Scientist: The target is the reductase component of 3-hydroxy-9,10-secoandrosta-1,3,5(10)-triene-9,17-dione monooxygenase from Actinomycetes: MSVPPSVPLPDVPIPRLRDVMGTFATGVVVVTALDEGEPVGMTVQSFASLSLRPPLVVFAPARTSRTWPRVRHAGWFCVNVLAEDQADVAAAMASGGDRFRDLRWTPGLGGEPLLDGALAHVEATVQAVHDGGDHDLVVGRVRRVERVRDAAPLLYHRSAYARLVAEAPTAEQPPRPTVV

The starting design is a 94-residue minibinder: LTEAEREEQGYLEFLKESRKKMEEIFEKAEAEPDMKKRERLGDEAHALLNYMDQVIRNVDSSAVRAELAAIQDLFIAKDARLLEMKEEAKRRAR

Predicted structure:
């Protein structure tokens, strides 16, 4: 007894997928590494906390990235959480240009660049790389974290950089979403 | 041809021409002995790929999208070769 073939669902049109996914606001990070003495960096918005125990993060670089293979080979990387006044840094690293000559940074635990002016540094090592279609799905093992600057974050929303308007704190804590 | 089919063919021709230009850039890069010049040629090919994606950003033709995907695969393979050349040069310098 055979089951009749079903009509396969068409793929979601890419422009529609991009439009719908753009309604989900994210922060903006620059992932930095030291590739055999050369600093490299790439702008990422697909960054998230993955696990608390063990402490893991995730990001999804495009397979067409020229920088991701160099971050992978370095092994150590920093996730630099960008402040609202760092849109120029984000743009420079997203264009495939390496603009480290005009950036100040200090070496992290693995020598990777910790960018000045960032809100926070999340230092990690590449733990696993999984197939994600036209992206890789990168799991990083967090080795050290530091909150560096108290400023508003750089946001990405509807394919544009955006700014947060922070609400005043309240006495009641809102229900916590599932974050890890 | 319908209006939609004419538009689709225009995008396919644009991608065909752009693919050929990218192949020429990679031929120059593979023949380039200077690592810094080779890196700049790789960056030029990457910029061309990004331009192709921007031109077809709102196109939902499966044929056009399949052609861009094939060009992305070509880019990945060619850029991997440039990375191998860089790593080989570093090994010889040690």
């Amino acid at each position: 007894m055979s089951v009749p073939p079903s009509v396969p669902l068409p793929d979601v049109p890419i422009p529609r997928l991009r439009d719908v996914m753009g309604t989900f606001a994210t922060g903006v990070v620059v992932v930095t590494a030291l590739d055999e003495g050369e600093p490299v960096g790439m702008t990422v918005q697909s960054f998230a906390s993955l696990s608390l125990r063990p402490p893991l993060v995730v990001f999804a670089p495009a397979r067409t990235s020229r920088t991701w293979p160099r971050v992978r080979h370095a092994g150590w990387f920093c996730v630099n959480v960008l402040a609202e006044d760092q849109a120029d840094v984000a743009a420079a690293m997203a264009s495939g240009g390496d603009r480290f000559r005009d950036l100040r940074w200090t070496p992290g635990l693995g020598g990777e660049p910790l960018l000045d002016g960032a809100l926070a540094h999340v230092e990690a090592t590449v733990q696993a790389v999984h197939d994600g279609g036209d992206h890789d799905l990168v799991v990083g093992r967090v080795r050290r974290v530091e909150r560096v600057r108290d400023a508003a974050p750089l946001l990405y929303h509807r394919s544009a950089y955006a700014r947060l308007v922070a609400e005043a704190p309240t006495a009641e804590q809102p229900p916590r979403p599932t974050v890890v | 041809l319908t209006e939609a089919e004419r538009e689709e063919q225009g995008y396919l021709e644009f991608l065909k021409e752009s693919r050929k230009k990218m192949e020429e850039i990679f031929e120059k890069a593979e023949a380039e002995p200077d690592m810094k010049k080779r890196e700049r040629l790789g960056d030029e090919a990457h910029a061309l790929l990004n331009y192709m994606d921007q031109v077809i950003r709102n196109v939902d033709s499966s044929a056009v999208r399949a052609e861009l995907a094939a060009i992305q695969d070509l880019f990945i393979a060619k850029d991997a070769r440039l990375l191998e050349m860089k790593e080989e040069a570093k090994r010889r310098a040690r």

How does it sit?

Colleague: Every structure and binding effect here is computed rather than measured. The binder uses mainly helices 2 and 3. Its Glu39, Asp43 and Asp79 form salt bridges with target Arg66, while its Leu49, Gln72, Phe75 and Ile76 lie against target Thr64. This is our template until a variant outranks it.

Scientist: Binder Leu82, in helix 3, grazes target Arg66. How does L82R look for binding?

Colleague: Very poor; predicted binding deteriorates sharply. No reliable pose emerges, perhaps because the new positive charge repels that arginine.

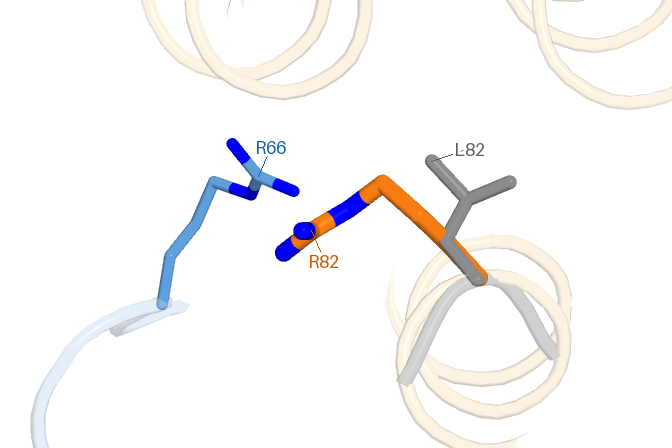
L82R is overlaid on the template's pose near target Arg66, with the old side chain gray, the new one orange and the target blue. Only one of the repeated predictions is pictured each time, with dashes for its possible hydrogen bonds; the description keeps to bonds found in a majority of the models.

Scientist: In helix 3, binder Arg65 touches target Ile14 and Pro15, near target Arg18, while binder Asp73 has no steady partner. Is the R65Y and D73E variant stronger than the template?

Colleague: Yes, it is predicted stronger and becomes the template. Tyr65 keeps the packing without the like charge, and Glu73 forms a salt bridge with target Arg63. Either substitution could be responsible.

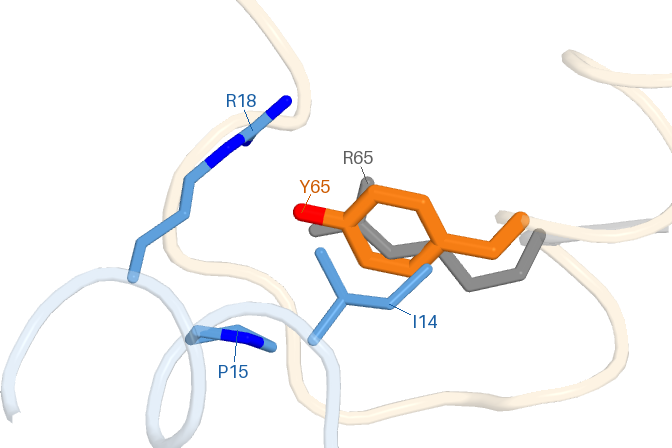
R65Y is shown with target Ile14, Pro15 and Arg18.

Scientist: Binder Asp43, in helix 2, pairs with target Arg66. What is the impact of D43V on binding strength?

Colleague: Computed strength decreases greatly, and the binder's placement becomes uncertain. Valine cannot form a salt bridge, which suggests that this charge pair anchors the interface.

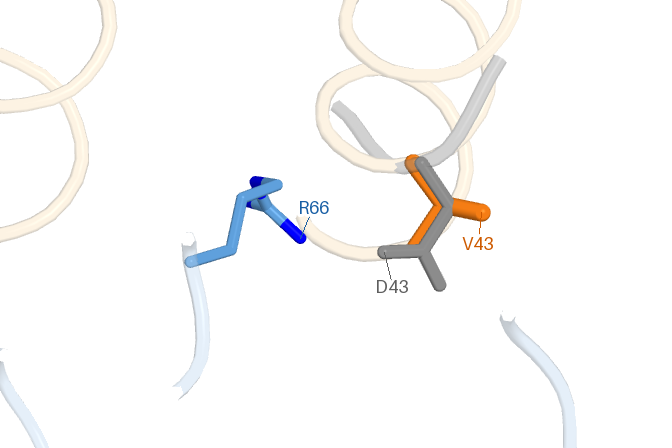
D43V is shown with target Arg66.

Scientist: Binder His46, in helix 2, hydrogen-bonds to the target's Thr64 backbone and rests against its Arg66. Binder Tyr65 covers target Ile14 and Pro15. Do H46Q and Y65E make a better binder?

Colleague: No, a worse one, by prediction. Gln46 keeps both contacts and adds a hydrogen bond to the target's Arg66 backbone. Glu65 touches target Ile14 and bonds to its backbone, but leaves target Pro15. Losing the aromatic ring may outweigh the new bonds, though neither substitution is isolated.

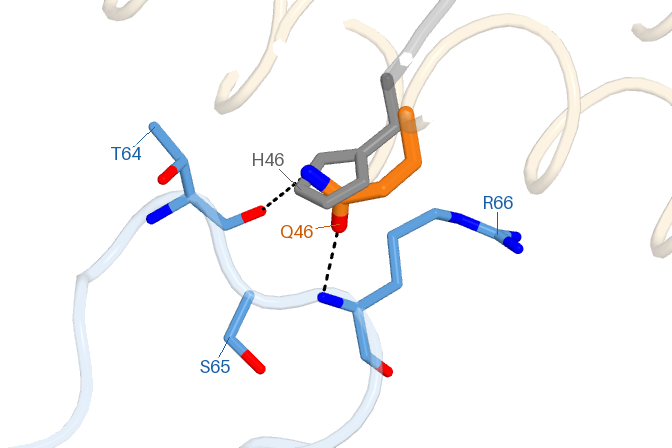
H46Q is shown with target Thr64, Ser65 and Arg66.

Scientist: Binder Glu39, in helix 2, holds target Arg66 through a salt bridge and a backbone hydrogen bond. How does E39I look, with Y65R replacing the tyrosine over target Ile14 and Pro15?

Colleague: Poor; modelled binding deteriorates. Ile39 keeps only the backbone bond, while Arg65 touches target Ile14 and puts positive charge back near target Arg18. Both electrostatic changes plausibly cost something.

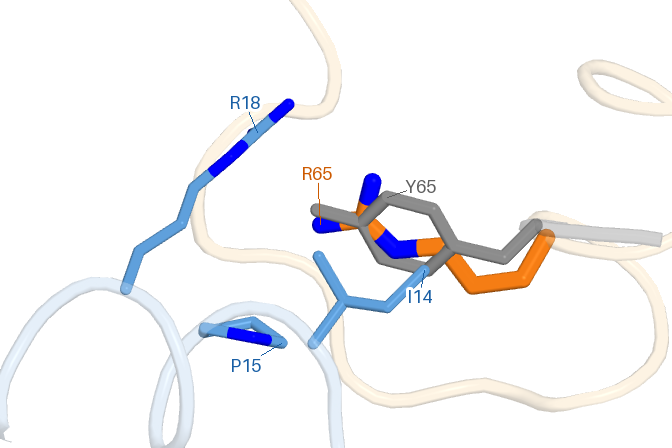
Y65R is shown with target Ile14, Pro15 and Arg18.

Scientist: Binder Gly42, in helix 2, only brushes target Arg66. Is the G42R variant stronger than the template?

Colleague: No, it is predicted far weaker, with no dependable pose. Glycine probably leaves room for the target's arginine, which a long, positive side chain would crowd and repel.

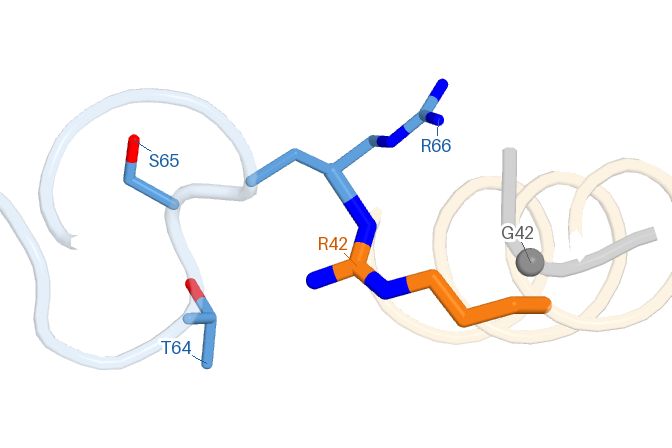
G42R is shown with target Thr64, Ser65 and Arg66.

Scientist: Binder Glu87, in helix 3, sits near another acid, target Glu36. What does E87Y do to binding strength?

Colleague: Predicted strength increases, and this variant becomes the template. Tyr87 hydrogen-bonds to target Asp35 and lies against target Asp35, Glu36 and His73, so packing likely replaces repulsion. Elsewhere, binder Leu83 meets target Arg70, and binder Lys86 and Arg94 gain salt bridges with target Glu38 and Glu36, respectively. Binder Tyr65 loses target Pro15, and binder Lys90 loses its bridge to target Glu36.

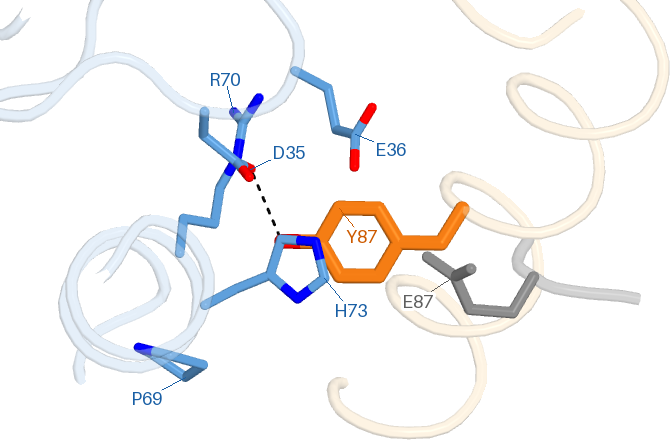
E87Y is shown with target Asp35, Glu36, Pro69, Arg70 and His73.

Scientist: Binder Arg57, in a loop, makes a backbone hydrogen bond to target Arg18 despite their like charges. Does R57W make a better binder?

Colleague: No, predicted binding is much the same, so Arg57 stays. Tryptophan keeps the bond, removes the like charge and rests on the target's arginine. The contacts don't explain why that brings no gain.

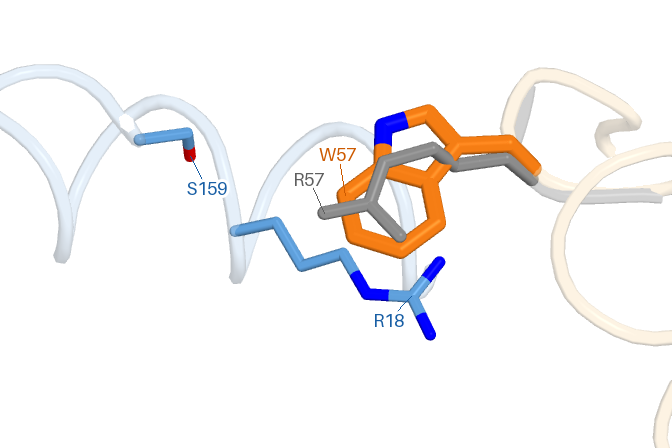
R57W is shown with target Arg18 and Ser159.

Scientist: Binder Lys86, in helix 3, pairs with target Glu38 but lies near target Arg70. How does K86D look?

Colleague: Unremarkable, with computed binding about unchanged, and the template stands. Asp86 has no steady contact, while binder Lys90 takes over both the bridge and the nearby like charge, which may compensate.

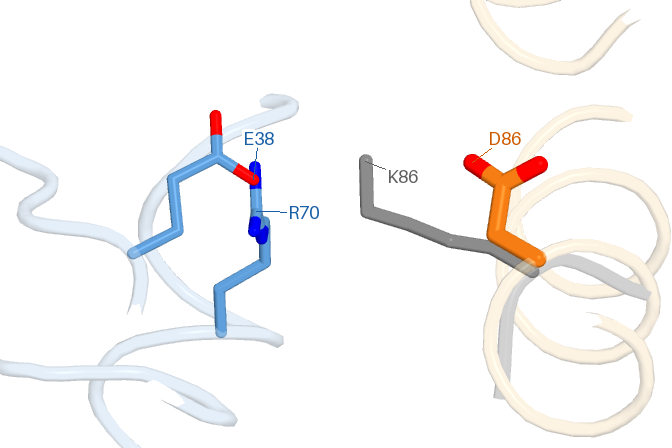
K86D is shown with target Glu38 and Arg70.

Scientist: Binder Glu39 and His46 both engage target Arg66, and His46 also bonds to the target's Thr64 backbone. Is the E39A and H46M variant stronger than the template?

Colleague: No, it is expected to be weaker. Ala39 keeps its backbone bond and Met46 still touches target Arg66, but the salt bridge and the histidine's hydrogen bond are gone. Both variants lacking Glu39 fare worse, hinting that its charge matters, although each carries another substitution.

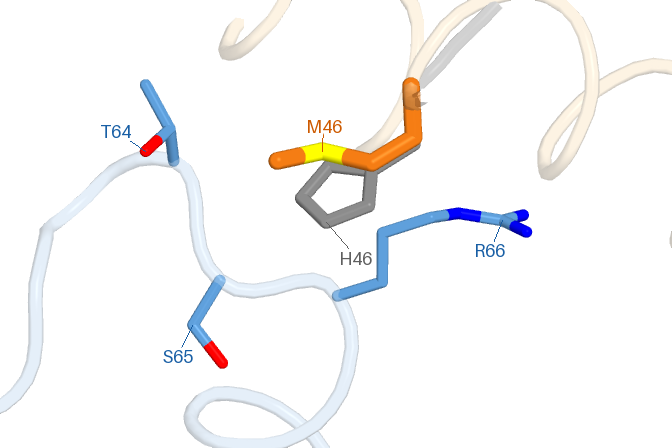
H46M is shown with target Thr64, Ser65 and Arg66.

Scientist: Binder Leu49, in helix 2, touches target Thr64, and binder Lys90, in helix 3, touches target Glu36. What is the impact of L49Y with K90E?

Colleague: Modelled binding strength decreases. Both contacts persist, but Glu90 brings negative charge near target Glu36 and Glu38. Repulsion is a likely cause, though the bulkier Tyr49 may contribute.

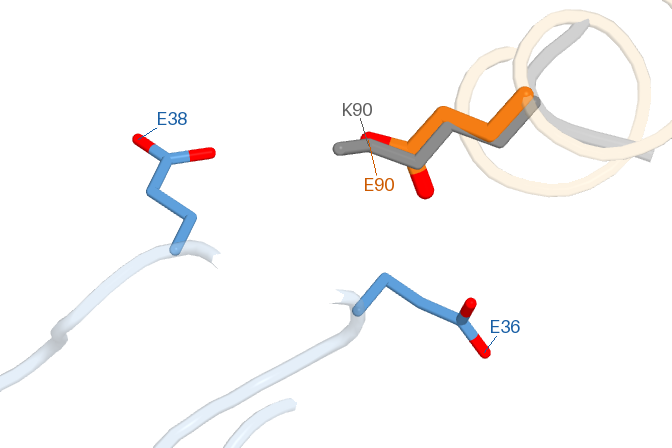
K90E is shown with target Glu36 and Glu38.

Scientist: Binder Asp79, in helix 3, lies against target Arg66 and forms a salt bridge with it. Does D79S make a better binder?

Colleague: No, the prediction is a worse one. Ser79 offers that arginine only a hydrogen bond. Binder His46 also loses its bond to target Thr64, although binder Tyr65 regains target Pro15. A neutral hydroxyl seems a poor replacement for the carboxylate.

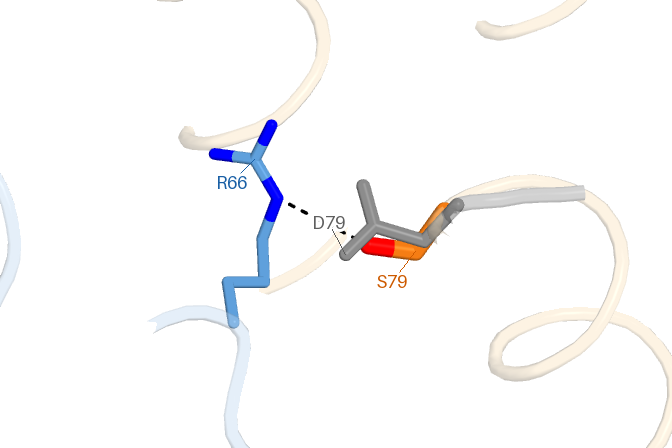
D79S is shown with target Arg66.

Scientist: Binder Ile25, in helix 1, has no steady target contact, whereas binder His46 meets target Thr64 and Arg66. How do I25L and H46E look together?

Colleague: Predicted binding is essentially unchanged, and neither is kept. Leu25 also lacks a partner. Glu46 touches target Arg66 without the backbone bond, and binder Tyr65 regains target Pro15. That bond may be dispensable, or an acid near the arginine may offset its loss.

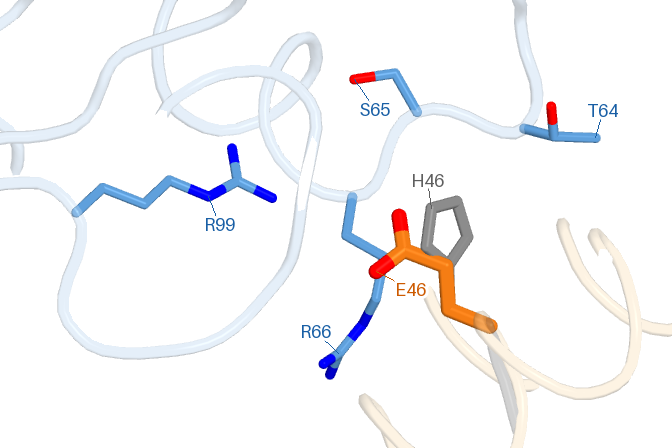
H46E is shown with target Thr64, Ser65, Arg66 and Arg99.

Scientist: Back at binder Lys86, between target Glu38 and Arg70, is the K86E variant stronger than the template?

Colleague: No, it is computed to be roughly equivalent, so lysine stays. Glu86 pairs with target Arg70 and sits near the like charge of target Glu38. Attraction and repulsion swap partners and apparently balance as before.

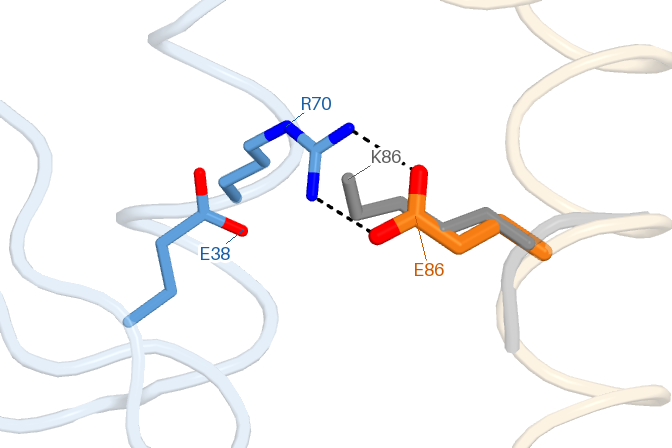
K86E is shown with target Glu38 and Arg70.

Scientist: Binder Leu83, in helix 3, nestles against target Pro69 and Arg70. How does L83Y affect binding strength?

Colleague: Predicted strength decreases. Tyr83 only skims target Pro69, Arg70 and His73, and binder Tyr87 loses its packing against target Asp35. The ring probably fits this space poorly and disturbs its neighbor one helical turn away.

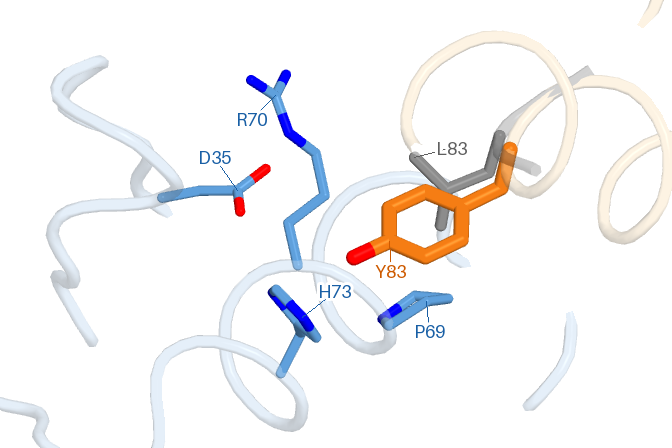
L83Y is shown with target Asp35, Pro69, Arg70 and His73.

Scientist: In helix 3, binder Phe75 covers target Thr64 and Arg66, and binder Tyr87 engages target Asp35, Glu36 and His73. Do F75Y and Y87E make a better binder?

Colleague: No, a far worse one in the predictions. Tyr75 keeps only target Thr64, and Glu87 again faces the like charge of target Glu36. Binder Asp79 and Leu83 lose packing against target Arg66 and Arg70, respectively, and binder Lys86 loses its salt bridge. Binder Tyr65 regains target Pro15, and binder Lys90 its bridge to target Glu36. Undoing E87Y probably explains part of the drop, and the added hydroxyl at 75 may also disturb the arginine's surroundings.

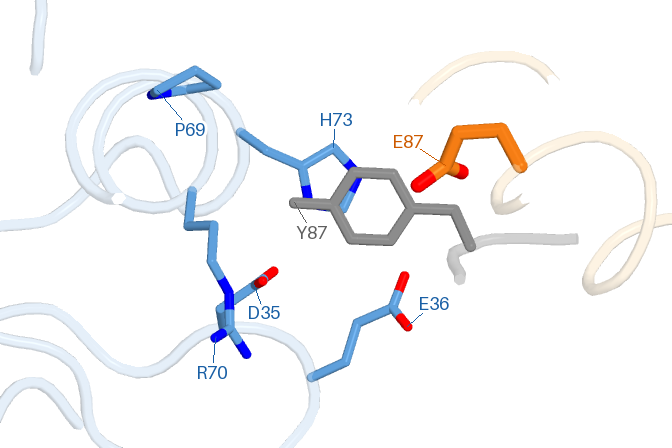
Y87E is shown with target Asp35, Glu36, Pro69, Arg70 and His73.

Scientist: Which design ranks best overall?

Colleague: The template carrying R65Y, D73E and E87Y. Its predicted binding is far better than the start's, and its interface is confidently modelled: LTEAEREEQGYLEFLKESRKKMEEIFEKAEAEPDMKKRERLGDEAHALLNYMDQVIRNVDSSAVYAELAAIQELFIAKDARLLEMKYEAKRRAR

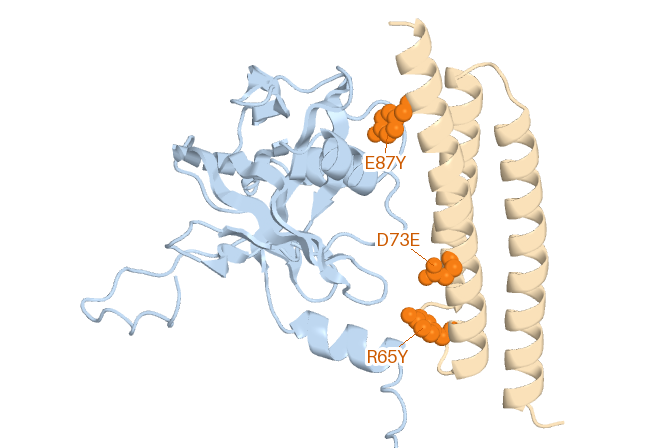
The final complex is shown with the target pale blue, the binder pale orange and the side chains that differ from the start as orange spheres.

Scientist: What does this target want from a binder?

Colleague: The predictions favor surrounding target Arg66 with acids at binder positions 43, 79 and probably 39, with binder Phe75 alongside. They favor tyrosine at binder 87, against target Asp35, Glu36 and His73, and leucine over tyrosine at binder 83. Binder Tyr65 on target Ile14 and binder Glu73 by target Arg63 are supported as a pair, while binder positions 57 and 86 tolerate the substitutions tried.

They disfavor removing the acids around target Arg66 or placing arginine beside it at binder 42 or 82, even though those positions hardly contact it. They also disfavor an acid facing target Glu36 from binder 87, and possibly from 90.